# Side-chain edits in a minibinder against a bacterial TIR domain

## The starting interface

The starting design is a 66-residue, three-helix minibinder modelled against a bacterial TIR domain-containing protein.

Target sequence: MCIAAFGSSAPPEEGKWRVARLNVFVSFEFDKDENLRGSFYAQAKRHTRHRIGDYSLSEAYKAREWKAKAKAAIRRCDAVVVLIGEDTHNAPGVRTEVDIAQSLGKPILQVRPQKRSYPGLHWLDDPIPWKWERIEDWLDEL

Starting binder: QSIFEIKEKEIIDKIFDQLEKEVPEVFESGDYKDVPEEINKKYGKRYKQLLKKYGKLFEKFVKENQ

The two are predicted to dock like this:
């Protein structure tokens, strides 16, 4: 006999359920997929209750120590979302951030624009389609 | 959440609010949709300019609040 002693997830806020609000790190190929990140960040304001971080200021501006800053940011996050563009599977910056996330035991979701077959990072779970219901469900189940 | 993380989010939100005004075609709701290549280039160029501008302002904020 097994008793599922799962964490008392926090109750929903104000008549909602008790799912905790998560902090999410977004990884993308900085030089090629700015529009993916822009769309994701803007849509998140309307489609998720979770906090979507953007750490691009450190990466773009005088980011001599960007790996250390990325590691610190990922450590503070509950999950990592990778936005899959045409060449993301070859992007060294994305690979570094994914390696950091795995070393810290963070869950990683790959999200791909609909009607594309761009490869994801092959050792991770397959990308899901860019649909906010699917993304939110994944975040809520963590 | 530190005052630096809060400030960073405020600046990033301001950048994307401005981008939405200048290049609304990128900001469709729901799911990602392709936009013409010239619109993507305009967006990418403008985003990098705003990041550079506000990156300098953010670094000043960090120095002034150490």
């Amino acid at each position: 006999m097994c008793i599922a002693a799962f964490g008392s997830s926090a109750p929903p806020e104000e008549g909602k359920w008790r799912v905790a609000r998560l902090n999410v790190f977004v990884s993308f190929e900085f030089d090629k997929d700015e529009n993916l990140r822009g769309s994701f960040y803007a849509q998140a304001k309307r489609h998720t209750r979770h906090r979507i971080g953007d750490y691009s200021l450190s990466e773009a501006y005088k980011a001599r120590e960007w790996k250390a800053k990325a590691k610190a940011a990922i450590r503070r996050c509950d999950a990592v979302v990778v936005l899959i563009g045409e060449d993301t599977h070859n992007a060294p910056g994305v690979r570094t951030e994914v390696d950091i996330a795995q070393s810290l035991g963070k869950p990683i979701l790959q999200v791909r624009p609909q009607k594309r077959s761009y490869p994801g990072l092959h050792w991770l779970d397959d990308p899901i389609p860019w649909k906010w219901e699917r993304i939110e469900d994944w975040l809520d189940e963590l | 959440q530190s005052i630096f993380e809060i400030k960073e989010k405020e600046i990033i939100d301001k950048i994307f609010d401005q981008l939405e005004k200048e290049v609304p075609e990128v900001f469709e709701s729901g799911d990602y949709k392709d936009v013409p290549e010239e619109i993507n280039k305009k967006y990418g160029k403008r985003y990098k300019q705003l990041l550079k501008k506000y990156g300098k302002l953010f670094e000043k904020f960090v120095k002034e609040n150490q």

On binder helix 1, E8, I11 and I12 gather around target L57, F16 rests on target G38 and Y41, and E20 pairs with target R46. Helix 2 sets F27 against target A42, and the following loop extends Y32 toward target P113 and W130. Helix 3 lays Y43 and Y47 along the target helix bearing E34 and G38.

Every structure here, and every verdict on binding, comes from computation rather than measurement. Each candidate is compared with the parent sequence, the best design so far. Target residues are labelled as such; all others are the binder's.

## Helix 2, the loop and their flanking helices

Binding after F27L is predicted to be weaker. In the parent sequence, F27 lies against target A42. Leucine may be too small to cover that patch as the ring does, but the candidate has no reliable pose in which to check. F27 stays.

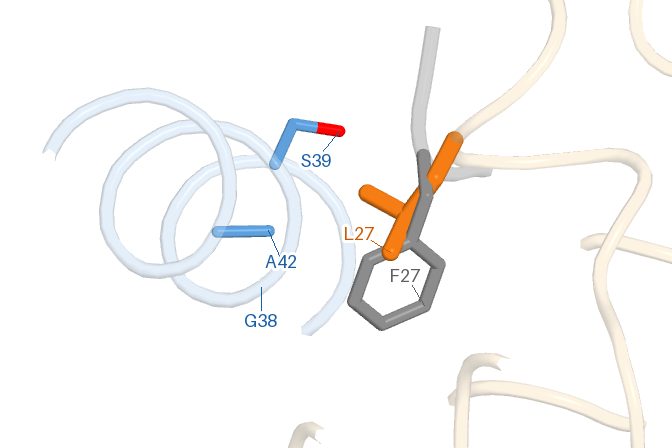
F27L overlaid on the parent pose near target G38, S39 and A42, with the old side chain gray, the new one orange and target residues blue. These views use one predicted model apiece and draw its polar contacts as dashes; some don't hold up in repeat predictions, and the text doesn't count them.

With E8M/Y32L, the binder's modelled hold on the target is looser. E8 normally touches target L57, while Y32 hydrogen-bonds to target N35 and nestles among target L36, S39, P113 and W130. Losing that ring is a plausible cost, though the candidate cannot be placed with confidence and the edits cannot be separated. Neither is kept.

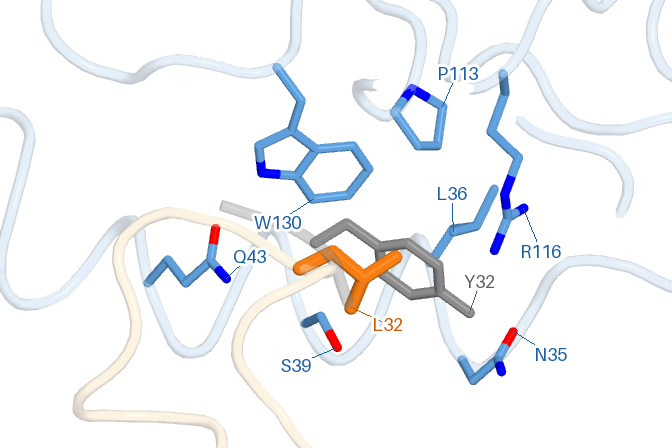
Y32L among target N35, L36, S39, P113 and W130.

Y43F is a large predicted improvement on the parent sequence. On helix 3, tyrosine contacts target G38, whereas phenylalanine also covers target S39 and A42. Removing the hydroxyl probably lets the ring settle against these small residues without burying a polar group. Elsewhere, F16 reaches target K45, and Y32 trades its contact with target S39 for a backbone-to-backbone hydrogen bond with target W130. Y43F is carried forward.

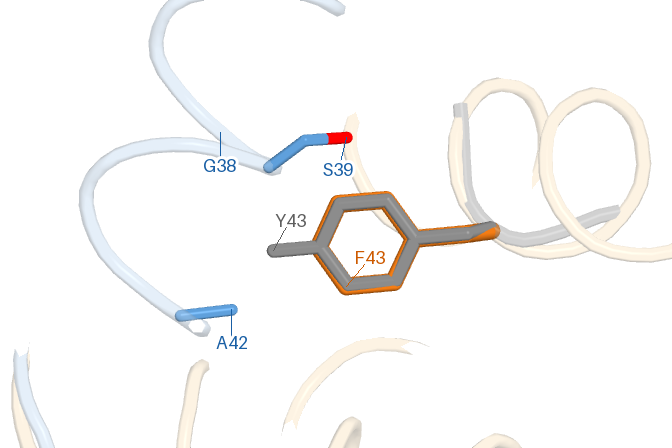
Y43F beside target G38, S39 and A42, with the old binder overlaid on the new pose.

E5L/V26F computes as strongly unfavorable. E5L removes the charge that pairs with target R76, and V26F puts a bulky ring where valine meets target S39. Lost attraction, crowding or both could be responsible, but no dependable pose emerges. The parent sequence stands.

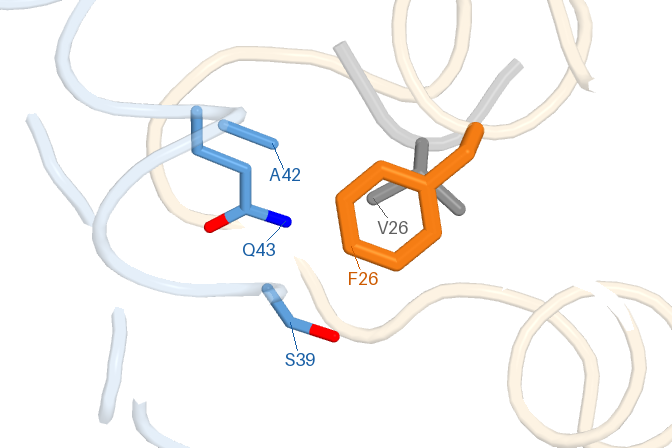
V26F overlaid on the parent pose near target S39, A42 and Q43.

## Charged positions around the interface

I'd call E8K/G55E about neutral for predicted binding. E8 hydrogen-bonds to target L57 and S58, while lysine keeps only packing against target L57. On helix 3, the new E55 forms hydrogen bonds to target S58, which may offset that loss and the disappearance of salt bridges to target R76 and K45. Neither edit is kept.

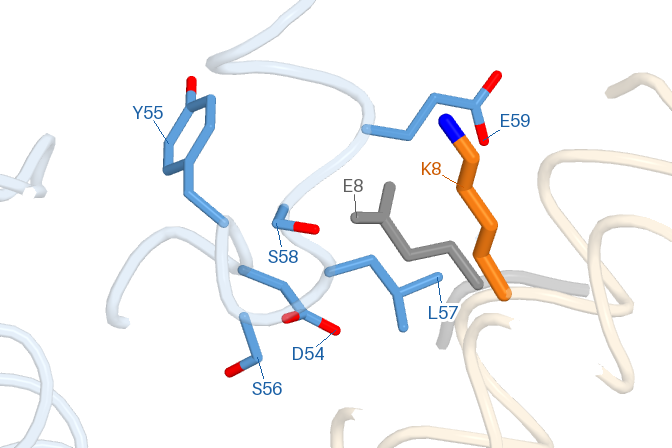
E8K beside the target stretch from D54 to E59.

Binding after D31G is expected to be about the same. The loop aspartate gives up a hydrogen bond to target Q114 and contact with target K131, while the glycine backbone bonds to target Q43. The aspartate side chain thus seems dispensable, but the parent sequence is unchanged.

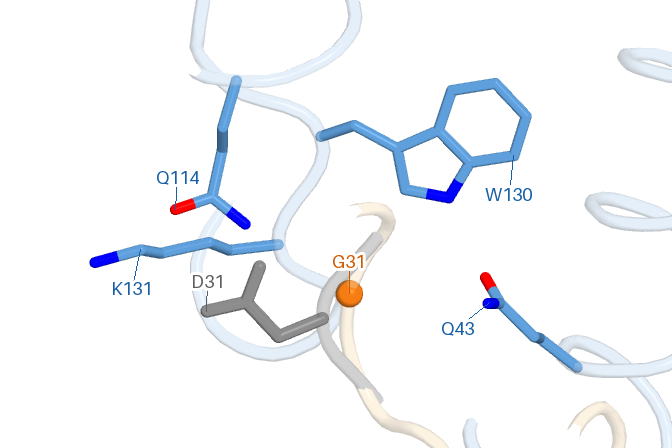
D31G with target Q43, Q114, W130 and K131.

E20R/V26I leaves the modelled hold much looser. Isoleucine touches target S39 just as valine does, but R20 loses the salt bridge to target R46 and finds no lasting partner. F16 also slips off target K45. Facing one arginine with another is the likelier problem, although the pair does not isolate it. Both edits are dropped.

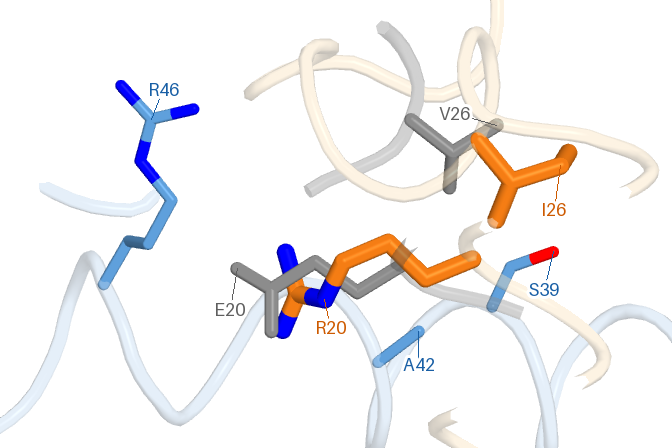
V26I and E20R near target S39, A42 and R46.

K48Q shows essentially no computed change from the parent sequence. This helix 3 lysine only grazes target N35, whereas glutamine hydrogen-bonds to target E34 and N35. Such bonds may gain little because they replace bonds to water. K48 stays.

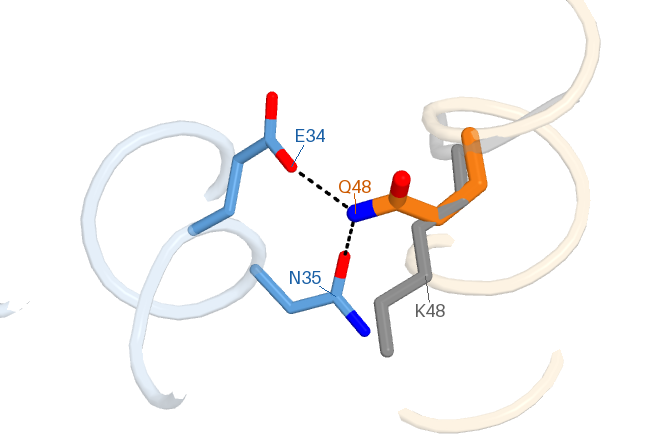
K48Q beside target E34 and N35.

## The binder loop and the aromatic positions

D31I/K33D is predicted to be favorable. I31 keeps contact with target K131 but loses the hydrogen bond to target Q114. Where K33 simply leans on target Q114, D33 fits against target P113, Q114 and K115 and bonds to the backbone of the latter two. A short carboxylate plausibly suits backbone amides near a lysine, though the credit belongs to the pair. Both edits join the parent sequence.

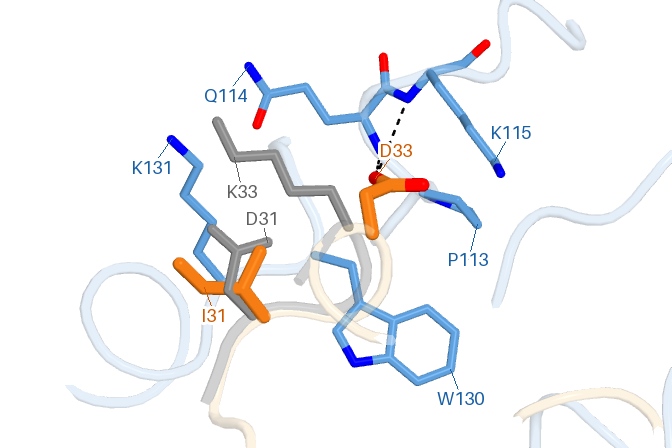
K33D and D31I with target P113, Q114, K115, W130 and K131.

I'd call I11Y/Y47L a predicted winner for binding. Y11 rests on target L57, as isoleucine does. Y47 packs against target E34 and G38 and hydrogen-bonds to target R37, while leucine only skims that area. Meanwhile, I12 and F16 both gain contact with target Y55, so the benefit may come from a shift in how helix 1 sits. Both edits are carried forward.

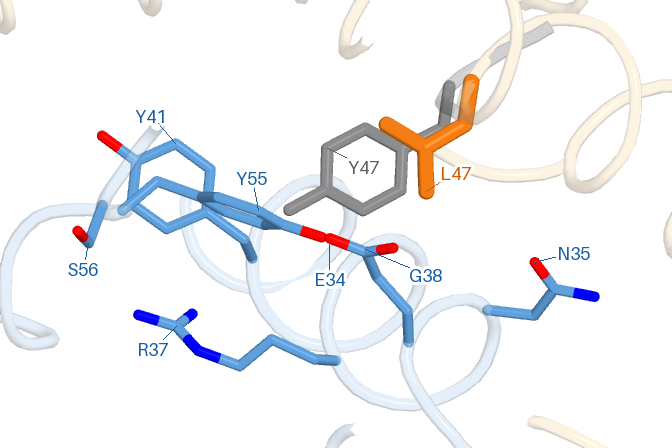
Y47L near target E34, R37, G38, Y41 and Y55.

Predicted binding after Y32Q/N40H is about the same. Glutamine loses the ring's contacts with target L36, S39 and P113, but keeps both packing and the backbone bond with target W130, and adds a hydrogen bond to target Q43. These may compensate for the ring, and leucine could not offer such side-chain bonding. Position 40 only brushes target S39 either way. Neither edit is adopted.

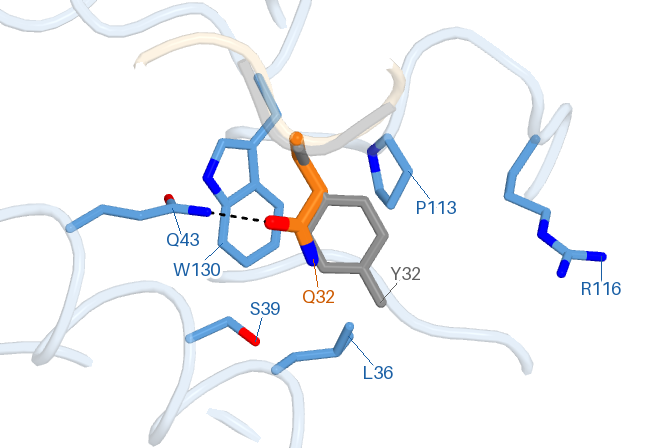
Y32Q among target L36, S39, Q43, P113 and W130.

With F27I/S29M, the computed hold is looser. I27 still meets target A42 and R46 but misses target K45, and M29 loses serine's backbone hydrogen bonds to target Q43 and H47. New backbone bonds from positions 26 and 27 apparently do not make up the difference. Together with F27L, this suggests a preference for a ring at 27, though S29M may contribute. The parent sequence stands.

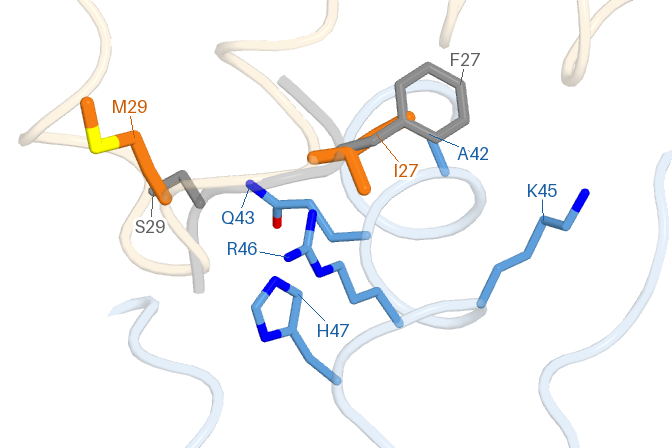
F27I and S29M along target A42, Q43, K45, R46 and H47.

F16Q/L47T is a predicted regression from the parent sequence. F16 spans target G38, Y41, A42, K45 and Y55, of which glutamine retains only Y41. Position 47 remains a glancing contact. New salt bridges from D17 and E20 to target K45 do not rescue the candidate, perhaps because so much nonpolar packing is gone. Both edits are dropped.

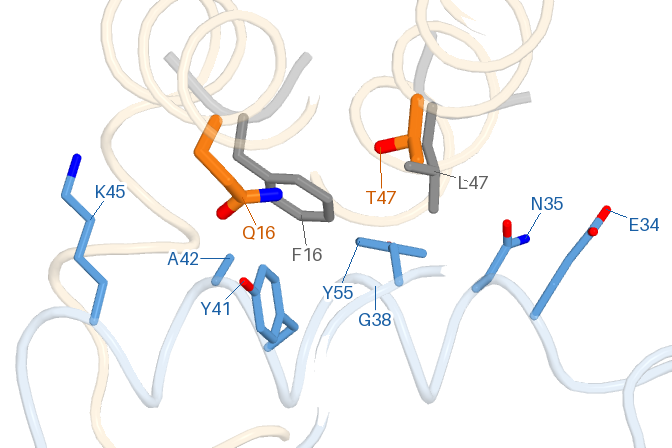
F16Q and L47T near target E34, G38, Y41, A42, K45 and Y55.

F16Y/S29A has no clear computed effect. Tyrosine preserves most of the phenylalanine's packing, losing target Y55 but hydrogen-bonding to target R37. A29 gives up backbone bonds to target Q43 and H47, which suggests they are not essential. Either ring appears acceptable at 16, and the parent sequence is retained.

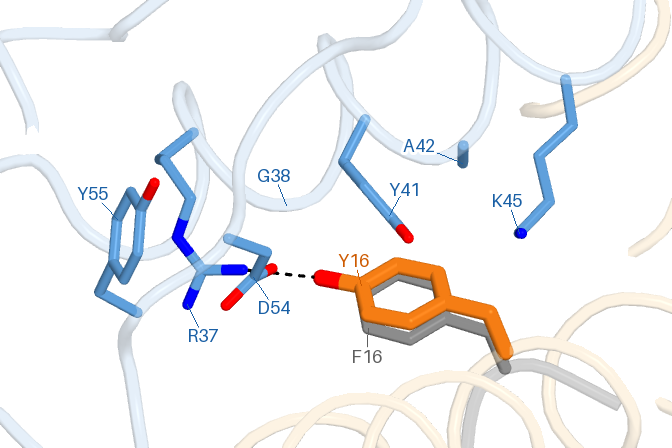
F16Y with target R37, G38, Y41, A42, K45 and Y55.

## Aliphatic contacts and the end of the loop

I'd call V26M/Q49K neutral for modelled binding. Methionine takes over valine's contact with target S39, and position 49 makes no consistent contact before or after. A flexible chain seems to fit at 26 without adding anything. Neither edit is kept.

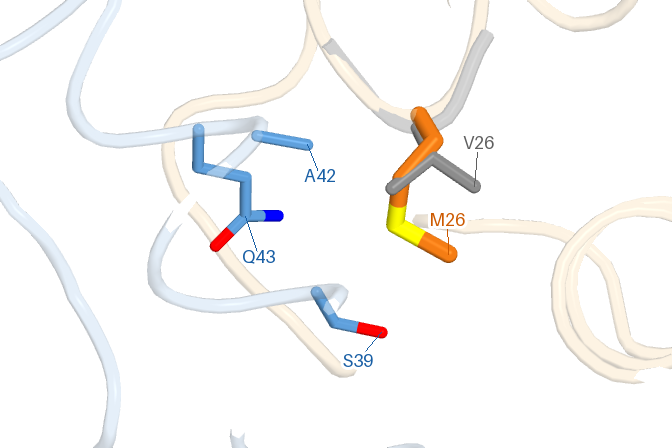
V26M beside target S39, A42 and Q43.

Binding after I12A/D33P is predicted to be far weaker. Alanine removes most of a side chain that bridges target Y41, Y55 and L57. Proline constrains the loop and lacks the carboxylate suited to the backbone of target Q114 and K115. Either loss could matter, and the candidate yields no trustworthy pose. Both edits are dropped.

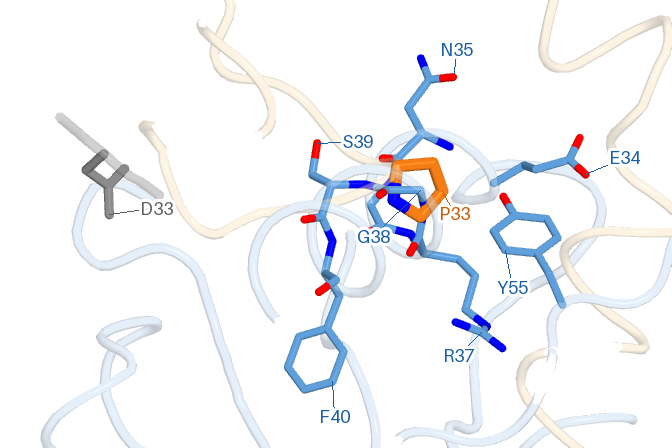
D33P overlaid on the parent pose, with target E34 through F40 and Y55.

I15V leaves the expected hold neither tighter nor looser. This helix 1 isoleucine scarcely reaches target L57, and the shorter valine falls out of steady contact, while Y54 now touches that leucine. Position 15 looks peripheral, and I15 stays.

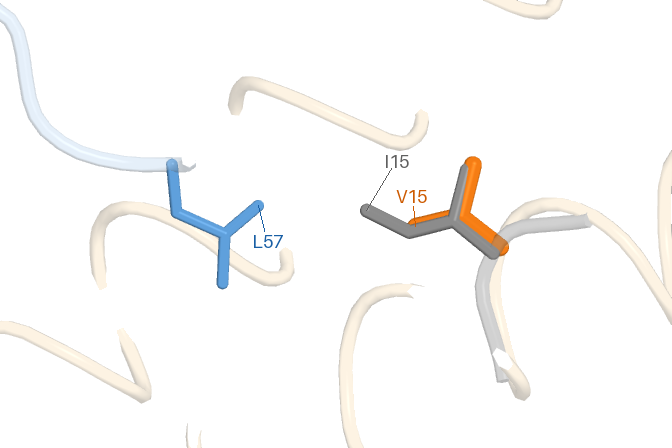
I15V near target L57.

## The whole interface

The best design carries I11Y/D31I/K33D/Y43F/Y47L. Its predicted binding is far better than that of the start, and its interface is modelled with confidence.

Final binder: QSIFEIKEKEYIDKIFDQLEKEVPEVFESGIYDDVPEEINKKFGKRLKQLLKKYGKLFEKFVKENQ

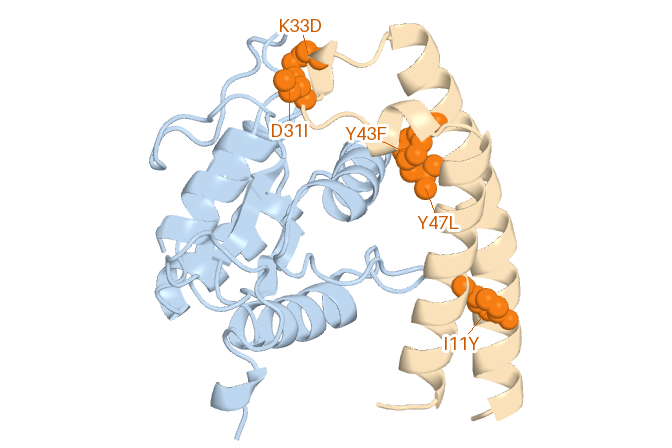
The final complex, with the target pale blue, the binder pale orange and side chains that differ from the start as orange spheres.

The predictions favor aromatic cover over the target helix from G38 to R46: phenylalanine or tyrosine at binder position 16, and phenylalanine at 27 and 43. The clearest single lesson is at 43, where the ring does much better without a hydroxyl. Around target Y41, Y55 and L57, they favor a substantial nonpolar side chain at 12, along with the pairing of Y11 and L47.

Among polar contacts, they favor an acid at 20 facing target R46, and D33, introduced with I31, against the backbone of target Q114 and K115. Position 32 lies along target W130, where tyrosine or glutamine appears to serve. Positions 15, 48 and 49 tolerate the edits tried.

The predictions argue against replacing the ring at 27 with a branched aliphatic chain. On the less certain evidence of paired edits, they also discourage shrinking 12, removing the ring at 16, reversing the charge at 20, and placing phenylalanine at 26, leucine at 32 or proline at 33.